# Designing a minibinder against an HK97 gp10 family phage protein

A phenylalanine, its aromatic ring carried on a loop, marks the binding site on this target, an HK97 gp10 family phage protein from a Polyangiaceae bacterium. The strands beside it offer both hydrophobic and polar side chains. Nothing here was tested at the bench: all structures and effects on binding are computed.

The target, possibly one domain of the full protein: MPIRIPADVPKLVAREKREARVRKAQSDALERTKARAKALERAGAAEPARRALGFARALAKKLALPPGGIRIFVDHRGRCITRAWVMPDGSLYIQHVVQPFAVFNVHVRRKSDLLDKAPAHFIHALAAAIDSREVWKHVRENR

The starting design, a helical minibinder of 76 residues: MDIEKLRELDIKVFEEVKGLSFEEKQEEGYKYMVKYFDENPEEIFYPQENLNIIAYFFRLVVESKTEEELIKKLYA

Substitutions are always in the binder. Each trial is compared with the parent sequence, the best design up to that point.

## Trial 1: Gln48→Met

Q: Gln48, in helix 4, hydrogen-bonds to the backbone of target Val103 and rests against target Phe104. How does the Gln48→Met variant bind compared with the parent sequence?

A: Far more weakly, by prediction, and it is dropped. No reliable complex emerges. Methionine is similar in length but lacks the amide, so the lost hydrogen bond is the likely cause.

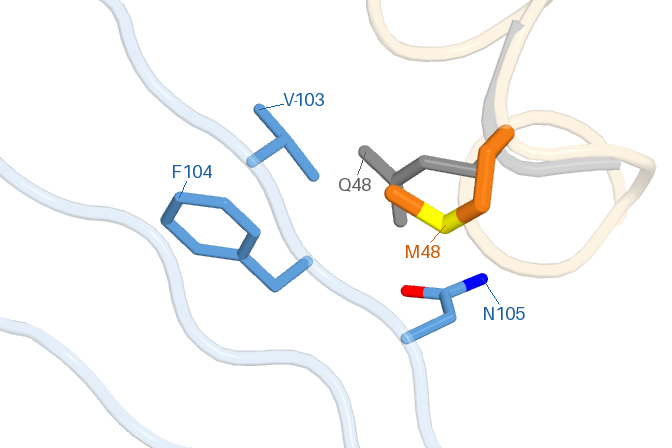
Gln48→Met overlaid on the parent pose near target Val103, Phe104 and Asn105, with the old side chain gray, the new one orange and target residues blue. Dashes in these pictures mark polar contacts in a single prediction; a bond that most other predictions lack is treated as absent in the text.

## Trial 2: Glu27→Leu

Q: Glu27, in helix 2, has no lasting contact with the target. What is the effect of Glu27→Leu on binding?

A: Negative, and strongly so in the model, which cannot place the binder with confidence. The contacts do not explain this. Glu27 stays.

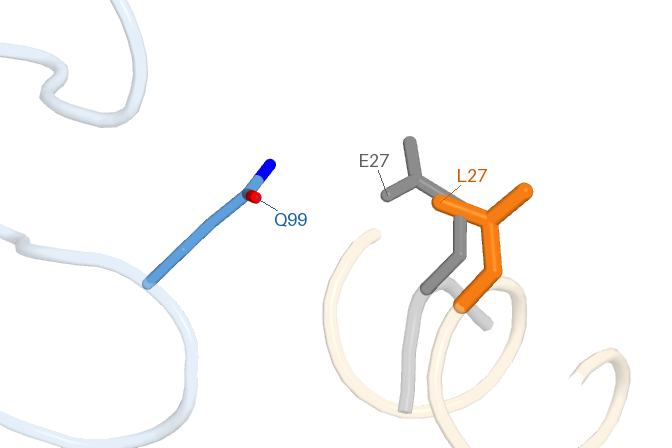
Glu27→Leu overlaid on the parent pose near target Gln99.

## Trial 3: Arg59→Lys

Q: Arg59, in helix 4, lies against target Phe101, the loop phenylalanine. Would ordering Arg59→Lys give a better binder?

A: No, an equivalent one is expected, so the parent sequence stands. Lysine touches the same ring, probably because it also offers a long aliphatic stem with a positive tip.

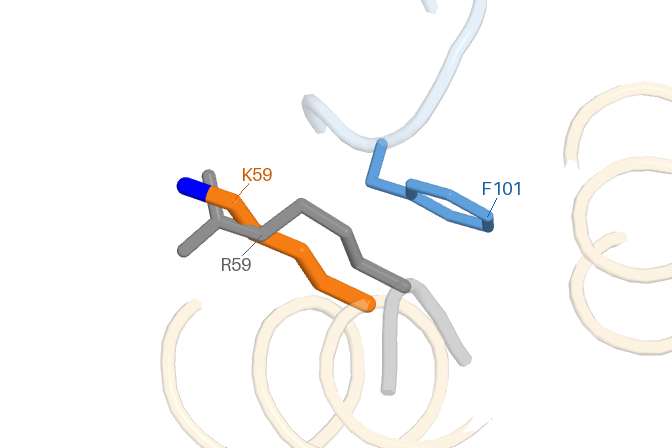
Arg59→Lys beside target Phe101.

## Trial 4: Met33→Ser

Q: Met33, in helix 2, contacts target Phe101 and Val103. Would you keep Met33→Ser or drop it?

A: Drop it; predicted binding suffers badly, and the binder's position becomes uncertain. Serine is probably too short and polar to fill the space between these hydrophobic side chains.

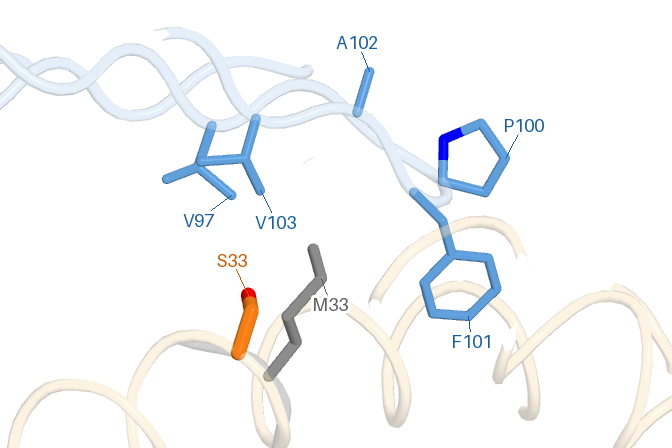
Met33→Ser overlaid on the parent pose near target Val97, Phe101 and Val103.

## Trial 5: Gln48→Thr

Q: Gln48 bonds to the backbone of target Val103 and touches target Phe104. Does Gln48→Thr leave binding better or worse?

A: Much worse, as modelled, with no dependable pose, so Gln48 remains. Threonine can hydrogen-bond, but it is short. Together with the methionine result, this suggests that the position needs both reach and a polar tip.

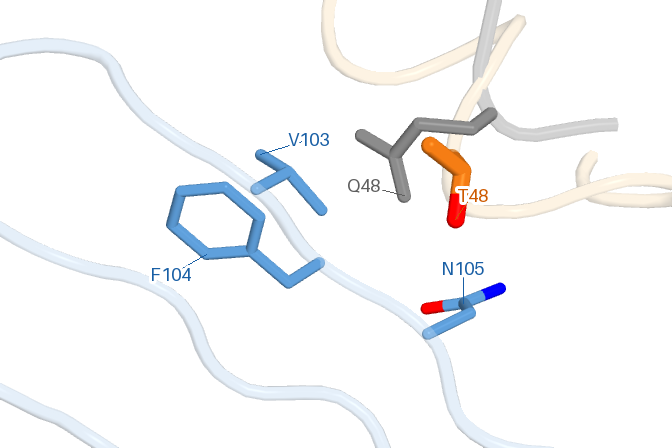
Gln48→Thr overlaid on the parent pose near target Val103, Phe104 and Asn105.

## Trial 6: Phe45→Leu

Q: Phe45, in helix 3, sits against target Gly68, Met87 and Tyr93. How does the Phe45→Leu variant compare with the parent sequence?

A: It is predicted to bind more tightly and becomes the parent sequence. Leucine keeps the contacts with Met87 and Tyr93 and lets go of Gly68. A smaller hydrophobic side chain may settle more easily here, though the contacts alone do not account for the gain.

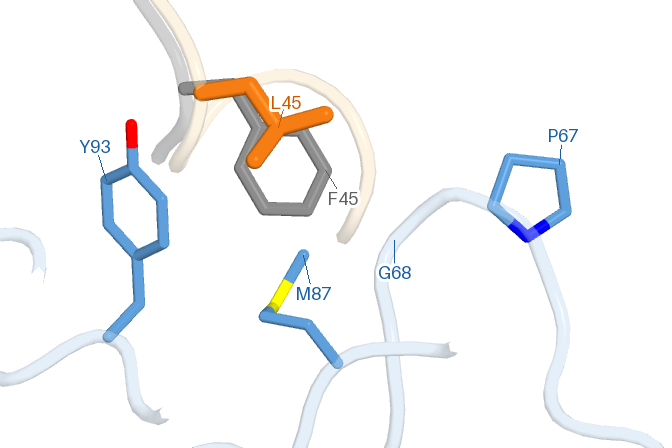
Phe45→Leu beside target Pro67, Gly68, Met87 and Tyr93.

## Trial 7: Phe37→Asp

Q: Phe37, in helix 2, leans on target Val103. What does Phe37→Asp do to binding?

A: Negative: the computed loss is large, and Phe37 is retained. The model finds no convincing arrangement. Burying a carboxylate against valine would strip it of water without supplying a polar partner, a plausible penalty.

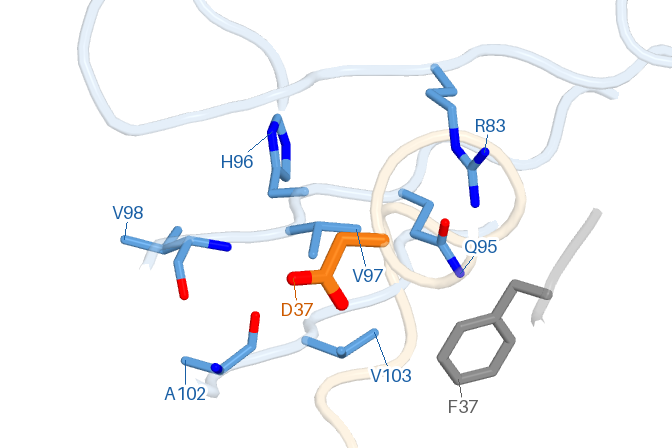
Phe37→Asp overlaid on the parent pose near target Arg83, Gln95, Val97 and Val103.

## Trial 8: Tyr46→Pro

Q: Tyr46, in the loop between helices 3 and 4, makes no consistent target contact. Would ordering Tyr46→Pro give a better binder?

A: No, a far worse one is predicted, with no trustworthy pose, and it is set aside. No lost contact explains this. Proline restricts the backbone, and placing it directly before binder Pro47 may distort the loop.

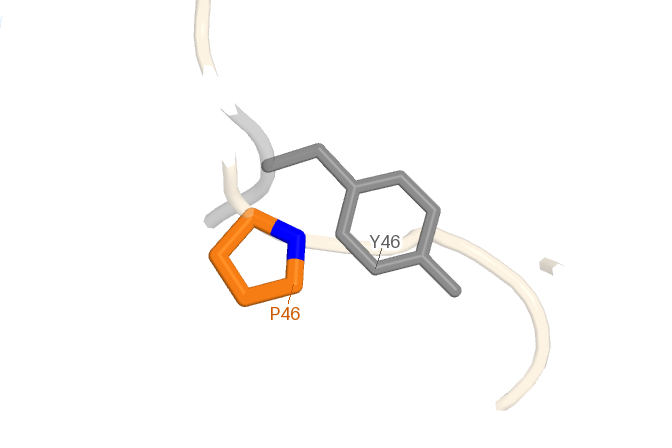
Tyr46→Pro overlaid on the parent pose, with no target residue near enough to draw.

## Trial 9: Leu51→Asn

Q: Leu51, in helix 4, rests on target Asn105 in the current parent sequence. Keep Leu51→Asn or drop it?

A: Drop it; modelled binding falls sharply, leaving the complex ill-defined. Although its neighbour on the target is polar, leucine probably supplies nonpolar bulk that an amide replaces poorly.

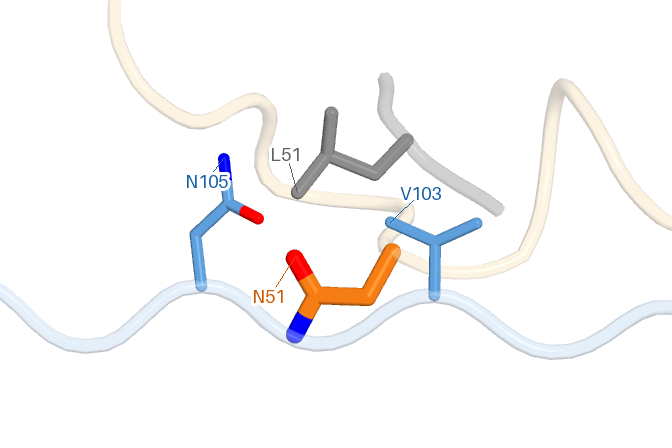
Leu51→Asn overlaid on the parent pose near target Val103 and Asn105.

## Trial 10: Phe37→Leu

Q: Phe37 contacts target Val103. Does Phe37→Leu leave binding better or worse than in the parent sequence?

A: Better, the model predicts, and Leu37 is carried forward alongside Leu45. It reaches target Val97 as well as Val103. Given the aspartate result, this spot appears to want a hydrophobic group, with a branched chain fitting the valines better than a flat ring.

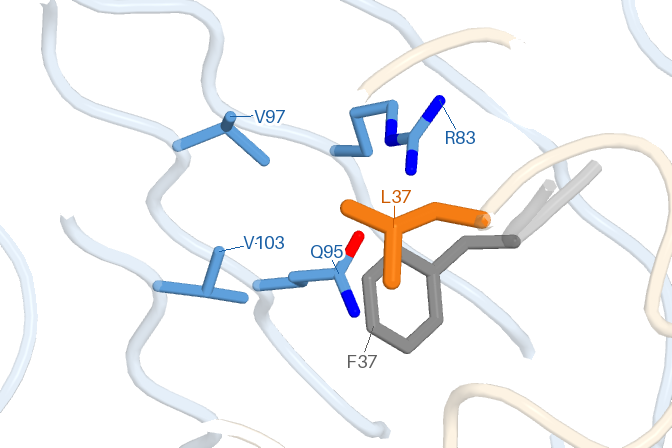
Phe37→Leu beside target Arg83, Gln95, Val97 and Val103.

## Trial 11: Ala55→Tyr and Arg59→Ile

Q: Ala55 and Arg59, a turn apart in helix 4, both touch target Phe101. How does a variant with Ala55→Tyr and Arg59→Ile bind compared with the parent sequence?

A: It is expected to bind far more weakly, and neither substitution is kept. Its placement on the target is unresolved. Tyrosine may crowd the ring, or isoleucine may lack arginine's reach and charge; this trial cannot separate the two.

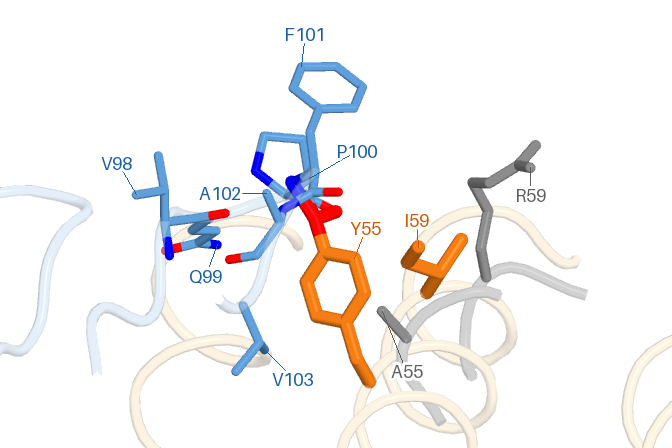
Ala55→Tyr and Arg59→Ile near target Pro100, Phe101 and Val103.

## Trial 12: Glu43→Asp and Gln48→Met

Q: Glu43, in helix 3, only grazes target Gln95 and Asn105. Gln48 now hydrogen-bonds to the backbone of target Val103 and Asn105 and touches Phe104. What is the effect of Glu43→Asp with Gln48→Met?

A: Negative, by a wide predicted margin, and both are discarded. No well-defined complex forms in the model. Gln48→Met alone did similar damage earlier, so it could account for this result; the effect of Asp43 is unknown.

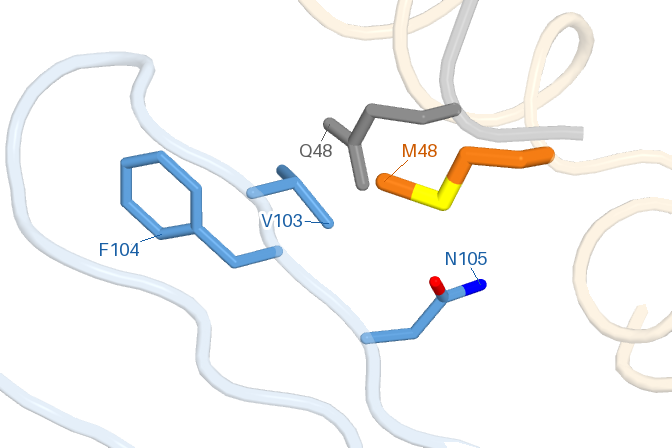
Gln48→Met near target Val103, Phe104 and Asn105.

## Trial 13: Gly29→Ala and Tyr30→Phe

Q: In helix 2, Gly29 just brushes target Phe101, while Tyr30 contacts target Ile81, Val97 and Gln99 and hydrogen-bonds to the Val97 backbone. Would ordering Gly29→Ala with Tyr30→Phe give a better binder?

A: Yes, a better one is predicted, and both join the parent sequence. Ala29 sits against Phe101. Phe30 gives up the hydrogen bond, keeps its other contacts and adds target Val98 and Pro100. Broader nonpolar contact may outweigh the lost bond, and alanine favors a helix more than glycine does, but neither substitution can be credited alone.

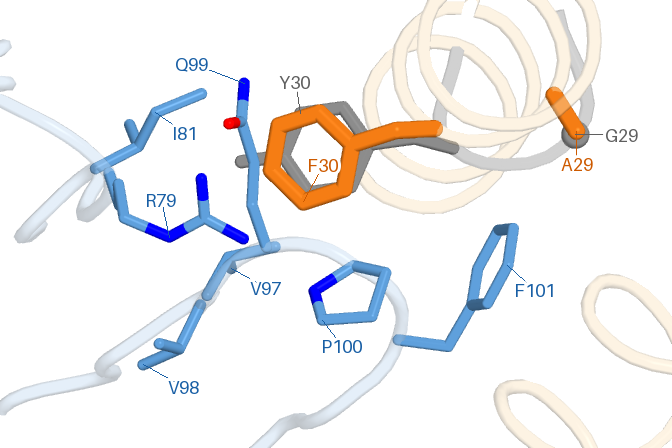
Gly29→Ala and Tyr30→Phe beside target Ile81, Val97, Val98, Gln99, Pro100 and Phe101.

## Trial 14: Tyr46→Pro and Pro47→Ser

Q: In the binder's loop, Tyr46 now skims target Asn105, and Pro47 has no regular target contact. Keep Tyr46→Pro with Pro47→Ser, or drop them?

A: Either way; predicted binding hardly shifts, so the parent sequence stays. Pro46 lightly touches target Tyr93, and Ser47 makes no stable contact. Nearby, binder Pro41, Glu42 and Leu45 pick up target Gly68, Pro67 and Trp85, respectively. Binder Val34 loses target Ile81, and binder Ile44 loses target Trp85 and Tyr93.

These gains and losses may cancel. Removing Pro47 may also be what makes Pro46 tolerable this time, although the parent sequence has changed since trial 8.

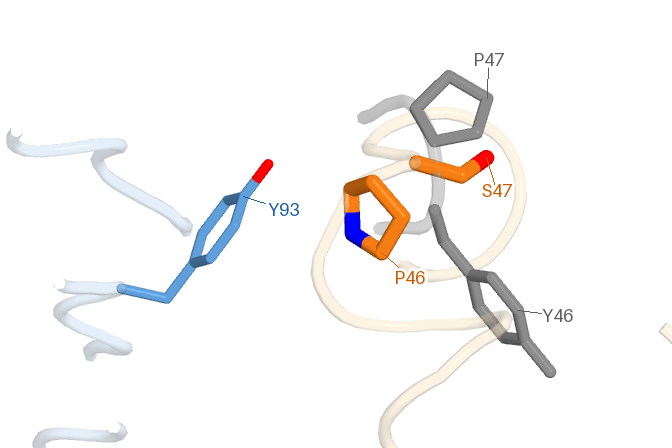
Tyr46→Pro and Pro47→Ser near target Tyr93, with the parent binder overlaid on the variant's pose.

## Trial 15: Leu51→Gln

Q: Leu51 now lies against target Val103 and Asn105. Does Leu51→Gln leave binding better or worse?

A: Worse, by computation, so Leu51 stays. Glutamine keeps both contacts and hydrogen-bonds to target Gln95 and Asn105. Binder Gln48 gains a bond to the Asn105 backbone, while binder Ile44 loses its backbone bond to that residue. The new bonds may not repay the cost of burying an amide, which would also fit the asparagine result.

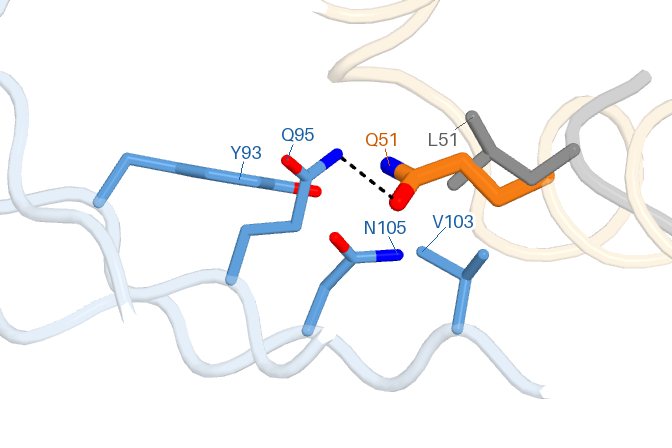
Leu51→Gln beside target Tyr93, Gln95, Val103 and Asn105.

## Trial 16: Asp38→Glu

Q: Asp38, in helix 2, forms salt bridges with target Arg71 and Arg83. How does the Asp38→Glu variant bind compared with the parent sequence?

A: More weakly, in the prediction, and it is not kept. Glutamate pairs only with Arg83. The charge is unchanged, but the extra methylene probably moves it away from the spot where both arginines can reach it.

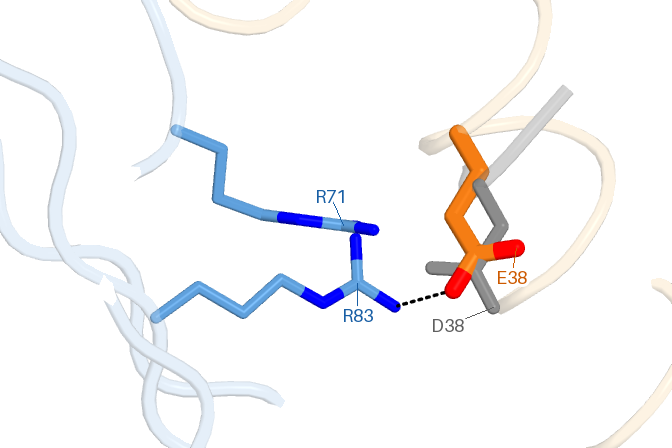
Asp38→Glu beside target Arg71 and Arg83.

## The resulting design

The best design is that of trial 13, carrying Gly29→Ala, Tyr30→Phe, Phe37→Leu and Phe45→Leu. It is predicted to bind far better than the starting design, with a confidently modelled interface.

Its sequence: MDIEKLRELDIKVFEEVKGLSFEEKQEEAFKYMVKYLDENPEEILYPQENLNIIAYFFRLVVESKTEEELIKKLYA

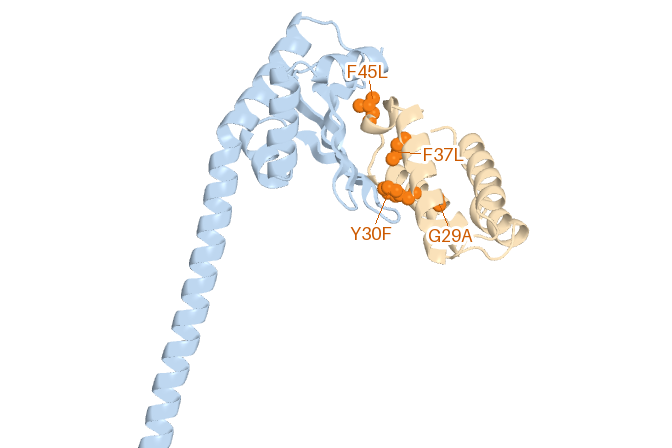
The whole final complex, with the target pale blue, the binder pale orange and side chains that differ from the start as orange spheres.

## What this target wants from a binder

The predictions favor a largely nonpolar cradle for target Phe101, formed by binder Ala29, Met33, Ala55, Phe58, Arg59 and Val62. Arg59 also bonds to that residue's backbone in the final model, though lysine appeared to serve about as well when tried.

Along the strands, they favor hydrophobic side chains of suitable shape: binder Phe30 and Val34 by target Ile81, Leu37 on target Val97 and Val103, and Leu51 on target Val103 and Asn105. Binder Ile44 meets target Gly68, Trp85 and Tyr93, and its backbone bonds to Asn105. Leucine is preferred over phenylalanine at binder position 45, although it is not among the final model's contacts.

The polar anchors appear to need exact reach: glutamine at binder position 48 for the target Val103 backbone, and aspartate at 38 for target Arg71 and Arg83.

The predictions argue against altering those anchors, placing polar side chains at binder positions 33, 37 or 51, or combining Tyr55 with Ile59. They also disfavor Leu27, and Pro46 next to Pro47, a reminder that positions with little target contact are not always free to change.